Q: How does a nanobody grip a site made largely of alanines and other small side chains, with a tryptophan and a few polar groups among them? That is the problem posed by this MoaD/ThiS family protein from Sphingomonadales.

The target sequence is: MTDGKEARLQIELCGRLADPCGRVVEIAVPDAGLSVTAMLAALEQTHPALRQPLARGRIRACINEVVAPRDAWVAPGDLVALFPPVSGG

The starting nanobody is: EVQLVESGGGVVQPGGSLRLSCAASGFSSDKTTDYWYRQAAGIERELIATIDLKGRTRYVDSVKGRFTISRDNSENTMYLQMNSLRAEDTGLYYCARFYSILGPRTYWGQGTLVTVSS

This is the structural model for those sequences.
Amino acid sequence: MTDGKEARLQIELCGRLADPCGRVVEIAVPDAGLSVTAMLAALEQTHPALRQPLARGRIRACINEVVAPRDAWVAPGDLVALFPPVSGG
Amino acid sequence: EVQLVESGGGVVQPGGSLRLSCAASGFSSDKTTDYWYRQAAGIERELIATIDLKGRTRYVDSVKGRFTISRDNSENTMYLQMNSLRAEDTGLYYCARFYSILGPRTYWGQGTLVTVSS
Repeated sequence: MTDGKEARLQIELCGRLADPCGRVVEIAVPDAGLSVTAMLAALEQTHPALRQPLARGRIRACINEVVAPRDAWVAPGDLVALFPPVSGG
Repeated sequence: EVQLVESGGGVVQPGGSLRLSCAASGFSSDKTTDYWYRQAAGIERELIATIDLKGRTRYVDSVKGRFTISRDNSENTMYLQMNSLRAEDTGLYYCARFYSILGPRTYWGQGTLVTVSS
């Protein structure tokens, strides 16, 4: 069985997360979707400059304008935004 | 040499059970999302079950309560336990794996045939 084509997911990077790669990045994802945890792993592999920022903190994810836990499901076409951790500075 | 190989398909009566296996080789991590799909003749392949990298599972409504996906990372094998089989479950069953380490992409097995007939 040969590999099938992956879908694309656009991810908005908010605040300082946008510094390395800009406000919107794109990754390959399965047509069936994946968990937020798996999405973050794919994001680090696709855009290595994000590895350190994503590893440092408790990144918040919103899917279709709703804050989502790491086990939430993400499908191609969802609106995904990532926010840096809340901090005092 | 990344490879997925399904086994365990066969002929079973309605109400019966089968356990499908999908042996993986060439993967170096437990950071995968794994999928079972099925395809009946003349129909597009449909997703039926997933297990994510943390072991959390999801099912489509038509199999929920009857099928169970599981994974044994020490054996690099995933499974689909199918209970209470119905004629509508007949089809070719594929495992698939999304793996990010070598660049994010999906790998597919060749399929194993399940026939549920009275």

A: Comparing swaps shows what suits it, with each step judged against the incumbent, the best design so far. Every structure and outcome here is a computed prediction, untested by experiment. Numbering runs sequentially along each chain and follows no antibody scheme.

Q: What does P104L, in the binder's CDR3, do?

A: Predicted binding is greatly improved, and the swap is kept. Proline touches only target A42, whereas leucine also reaches T46 on the same helix, probably because its longer nonpolar side chain covers more surface. Binder F98 loses A42, but binder S100 gains contact with A41 and A42 and a hydrogen bond to the target backbone at A38.

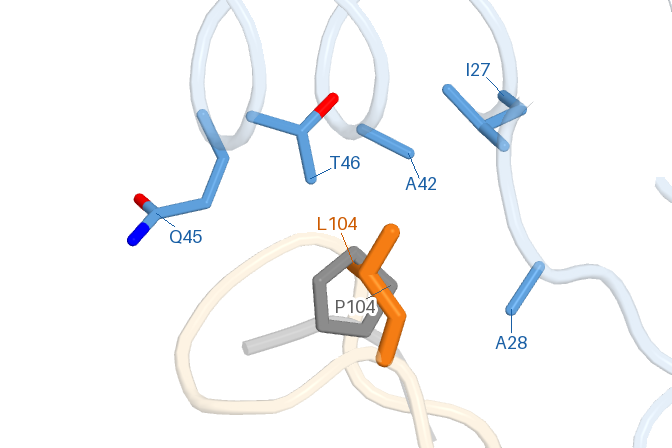
P104L beside target A28, A42 and T46, with the old side chain gray, the new one orange and target residues blue. In every panel, a dashed line is a polar contact in that particular model; the text goes by what most predictions agree on, which may be fewer bonds.

Q: And S100I, in the same loop?

A: It ranks higher and joins the incumbent. Isoleucine gives up serine's hydrogen bond and its contact with target A42, lying instead against A41 and Q45, while binder L104 picks up target A28. A larger nonpolar surface along the helix seems to outweigh the lost bond.

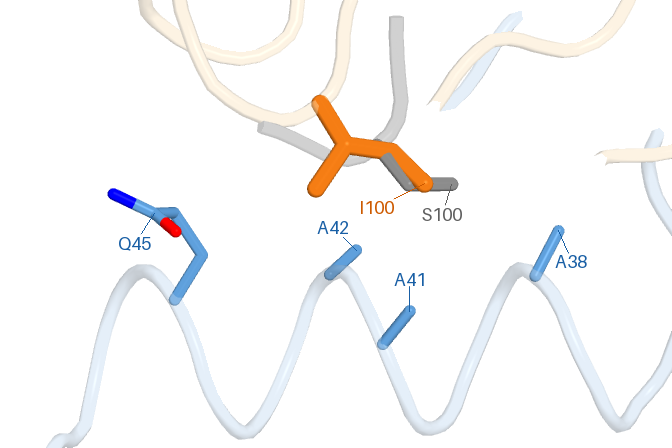
S100I beside target A38, A41, A42 and Q45.

Q: What about L53I in CDR2 together with R105E in CDR3?

A: Predicted binding is reduced, so neither is kept. Isoleucine meets target T37 and A38 as leucine does, position 105 still only grazes target E6, and binder L47 gains contact with target A32. The contacts do not explain the drop. Repulsion between the glutamates is plausible, but either swap could be responsible.

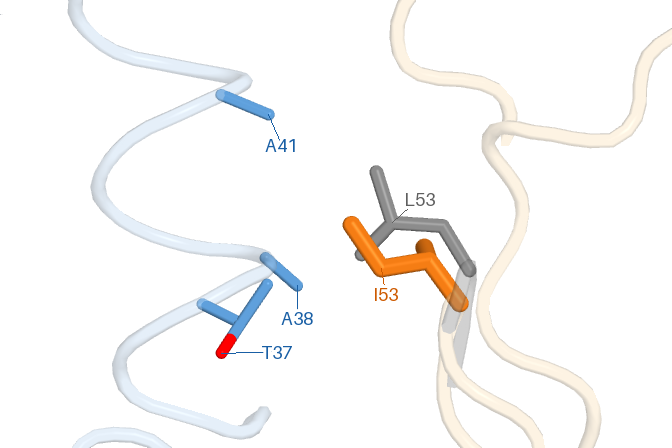
L53I beside target T37, A38 and A41.

Q: How does R56N in CDR2 fare with I101V in CDR3?

A: The pair is predicted to be advantageous, and both carry forward. Asparagine stays against target D71 but lacks arginine's hydrogen bond to T37. Either residue at 101 merely brushes target Q45, and binder Y37 gains contact with target A32. That leaves no clear cause, and neither swap can take the credit alone.

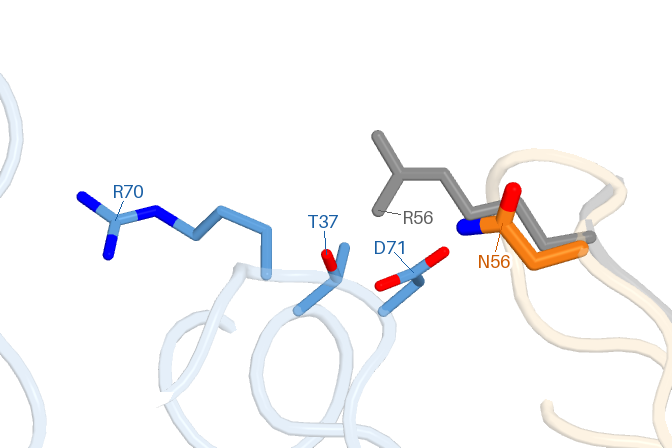
R56N beside target T37, R70 and D71.

Q: Suppose the step is T50W in CDR2, plus R105E?

A: It ranks far lower, and the incumbent stays. Tryptophan touches target W73 as threonine does. Position 105 loses a faint contact with target T2 while remaining near E6, and binder I100 adds target A38. Crowding at 50 or like charges at 105 could matter, but this step cannot separate them.

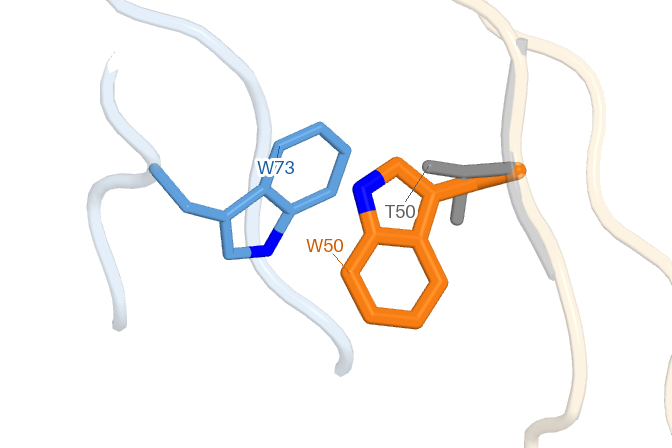
T50W beside target W73.

Q: What happens with F98I and I100M, both in CDR3?

A: They are predicted to be very damaging and are dropped. In the incumbent, F98 rests on a nonpolar patch formed by target V29, P30 and L34, and I100 lies against A41 and Q45. The variant cannot be placed reliably on the target, so its contacts are unknown. Losing the aromatic ring may hurt, as may the more flexible methionine.

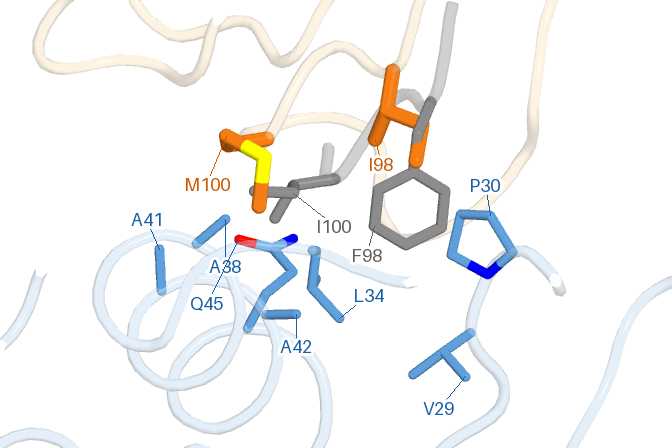
F98I and I100M with target V29, P30, L34, A41 and Q45.

Q: And in CDR1, T33A with Y35N?

A: Predicted binding is sharply reduced, and both are left behind. Binder T33 only skims target A38, but Y35 touches target P30, A32 and W73 and hydrogen-bonds to the backbone of G33. The variant has no dependable binding arrangement. Asparagine probably cannot span what tyrosine does, although T33A may contribute too.

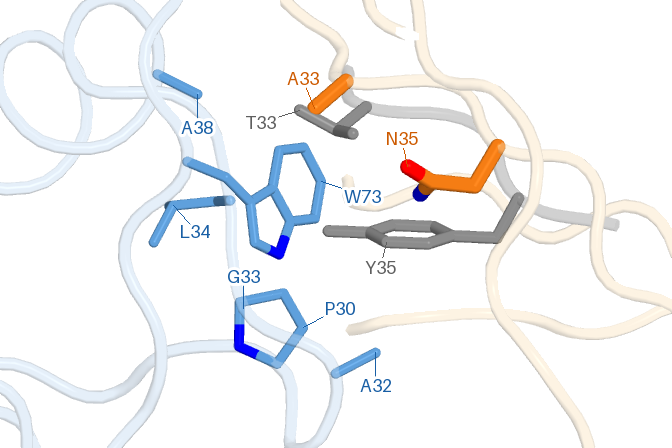
T33A and Y35N with target P30, A32, G33, A38 and W73.

Q: What does I100V do?

A: It ranks lower, so isoleucine remains. Valine touches the same target residues, A41 and Q45. Being one carbon smaller, it may cover them less fully.

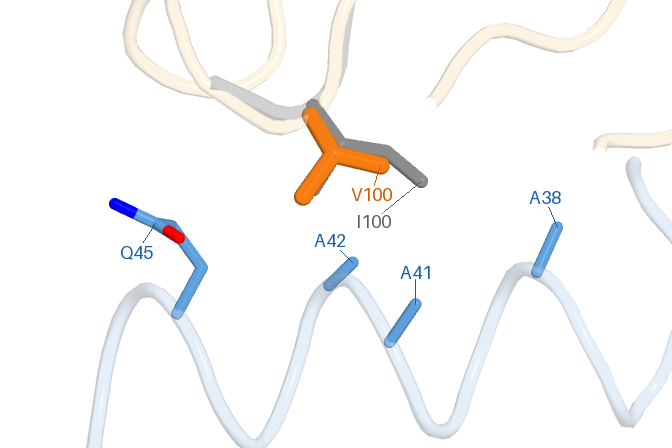
I100V beside target A38, A41, A42 and Q45.

Q: How about L53P in CDR2?

A: This swap is predicted to be damaging and is not kept. Leucine covers target T37 and A38, while proline retains only A38. Binder I100 gains target A42 and binder W108 gains target T2, apparently without making up the difference. Proline has less reach and may also constrain the loop's backbone.

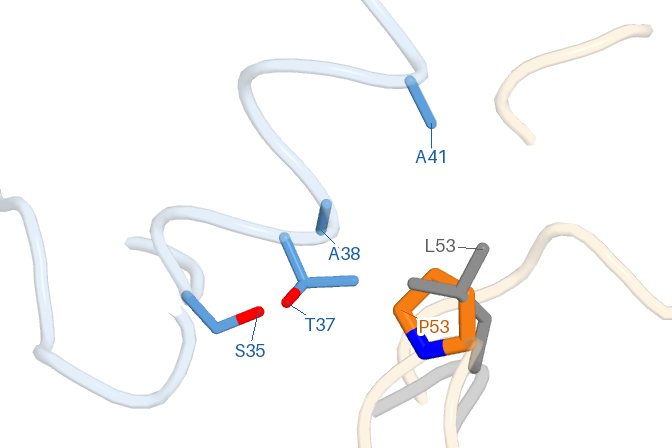
L53P beside target S35, T37, A38 and A41.

Q: What comes of Y107S, in CDR3?

A: Predicted binding is reduced, and tyrosine stays. Y107 lies against target T2, near the start of the chain, whereas serine makes no lasting contact. Binder W108 picks up target G4, but that seems a poor substitute for the ring's surface.

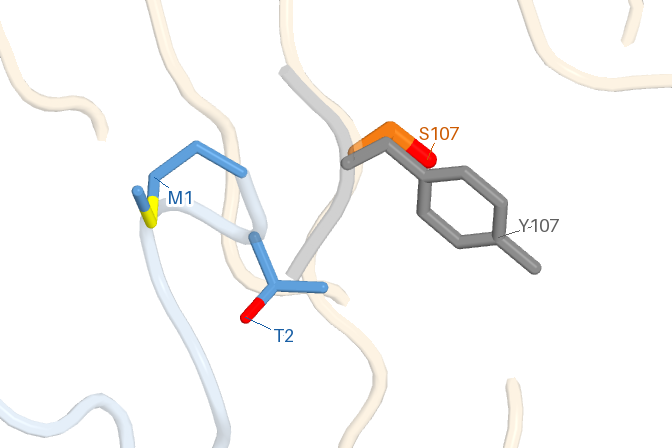
Y107S beside target M1 and T2.

Q: And T33G in CDR1?

A: It ranks far below the incumbent and is discarded. Threonine's light touch on target A38 disappears, but the larger changes are in CDR2. Binder D52 loses both its hydrogen bond and its packing with target S35, and binder L53 loses target T37. This suggests that T33 supports the neighbouring loop in a way flexible glycine cannot.

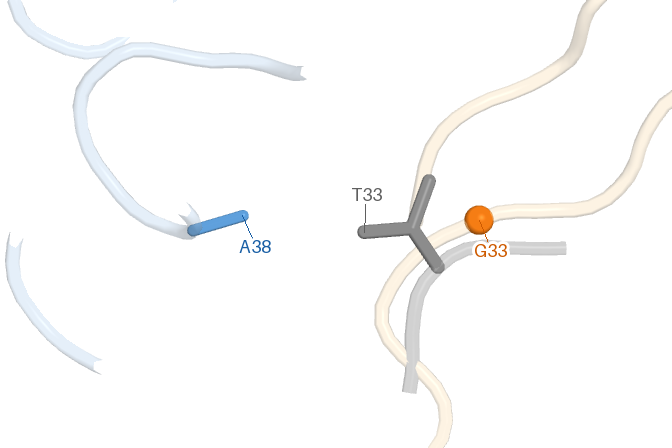
T33G beside target A38.

Q: What if CDR3 takes L104N and R105P together?

A: Predicted binding is greatly reduced, so neither carries forward. Leucine bridges target A28, A42 and T46, whereas this asparagine lies against E6 and hydrogen-bonds to it. Proline loses arginine's faint contacts with target T2 and E6. Binder I100 trades target Q45 for A38 and A42, and binder F98 and Y37 lose target V29 and A32 respectively. The pair appears to reseat the loop.

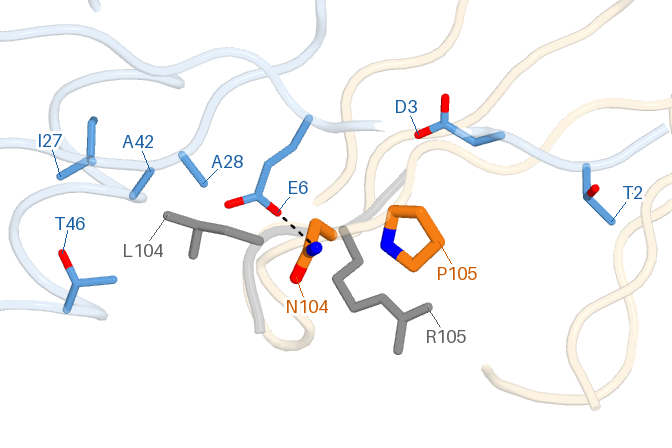
L104N and R105P with target T2, E6, A28, A42 and T46.

Q: How does D52L, in CDR2, turn out?

A: It is predicted to be highly damaging, and aspartate is retained. Leucine still touches target S35 and adds W73, but its side chain cannot accept the hydrogen bond from S35. Binder N56 loses target D71 and binder Y37 loses target A32, though I100 gains target A38. The serine's hydroxyl seems to need a polar partner here.

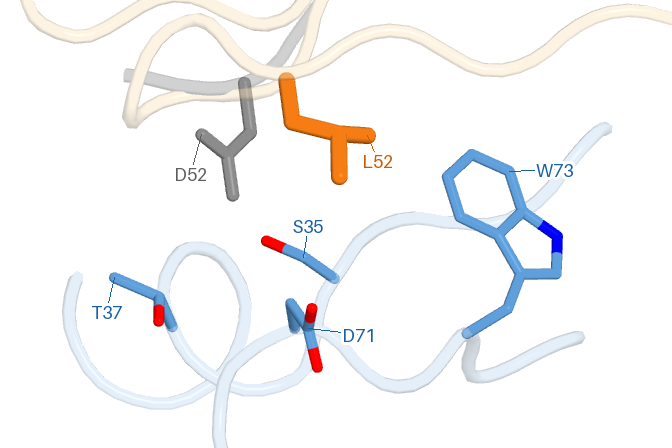
D52L beside target S35, T37, D71 and W73.

Q: What does L104N do by itself?

A: It ranks lower, leaving leucine in place. Asparagine keeps target A28 and A42 and forms a hydrogen bond to T46, while binder I100 gains A42. The bond probably fails to repay the cost of taking an amide out of water and setting it among alanines. The drop is smaller than with R105P included, suggesting that the proline adds harm in that pair.

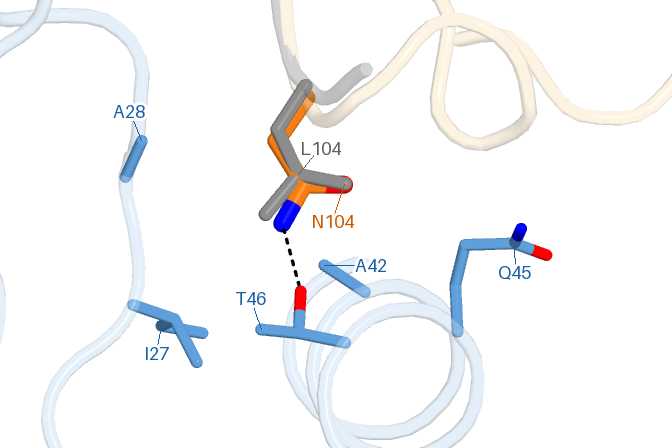
L104N beside target A28, A42 and T46.

Q: And T50W alone?

A: Predicted binding is reduced, and threonine stays. Contact with target W73 persists, but binder Y37 loses target A32 and binder F98 loses target L34, as I100 adds target A38 and A42. The bulky ring may shift how the nanobody sits. The steeper fall when R105E accompanies it suggests that the charge reversal has a cost too.

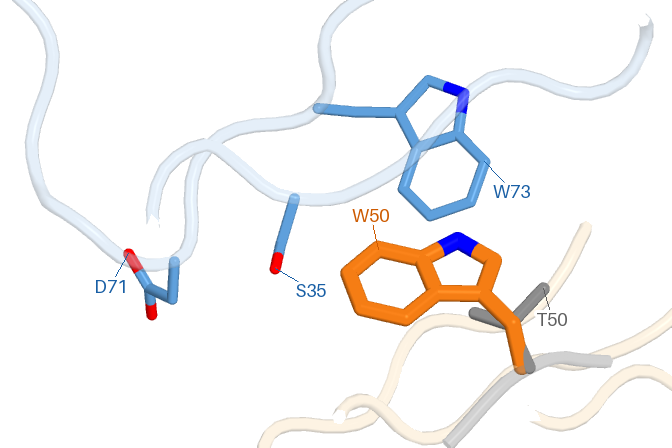
T50W beside target S35, D71 and W73.

Q: What about I100L?

A: It ranks lower and is not adopted. Leucine touches target A38 and A42 in place of A41 and Q45, and binder Y37 loses target A32. Since leucine and isoleucine are the same size, the position of the branch probably matters.

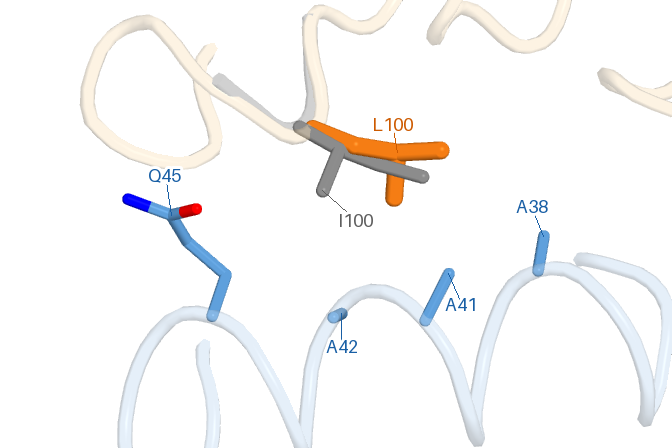
I100L beside target A38, A41, A42 and Q45.

Q: Which design ranks highest overall?

A: The one carrying P104L, S100I, R56N and I101V. It ranks far above the start, and its interface is predicted with confidence.

Its sequence is: EVQLVESGGGVVQPGGSLRLSCAASGFSSDKTTDYWYRQAAGIERELIATIDLKGNTRYVDSVKGRFTISRDNSENTMYLQMNSLRAEDTGLYYCARFYIVLGLRTYWGQGTLVTVSS

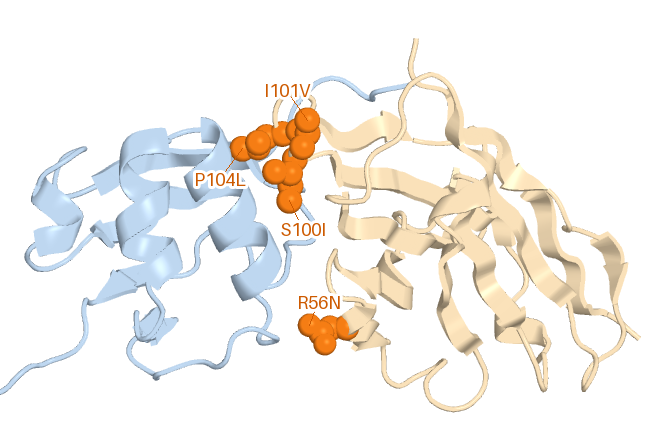
The whole final complex, with the target pale blue, the binder pale orange and side chains that differ from the start as orange spheres.

Q: So what does this target want from a binder?

A: The predictions favor nonpolar side chains of the proper shape along the target's helix. Leucine at binder 104 spans target A28, A42 and T46 and outranks proline and asparagine. Isoleucine at 100 meets target A41 and Q45 and outranks serine, valine and leucine. Leucine at 53 covers target T37 and A38.

They also favor keeping the binder's aromatics: Y35 and F98 over the target stretch from V29 to L34, and Y107 against T2, although the first two are only ever swapped alongside another residue. The favored design has specific polar partners as well, binder D52 for target S35 and binder T106 for target E6, and it keeps threonine at 33, apparently to support CDR2. N56 and V101 are supported only as a pair.

The predictions argue against glycine at 33, tryptophan's bulk at 50, a nonpolar leucine at 52 and proline at 53, and less directly against glutamate or proline at 105. An added hydrogen bond is not enough to make a swap favorable when it puts a polar group on the target's alanine-rich surface.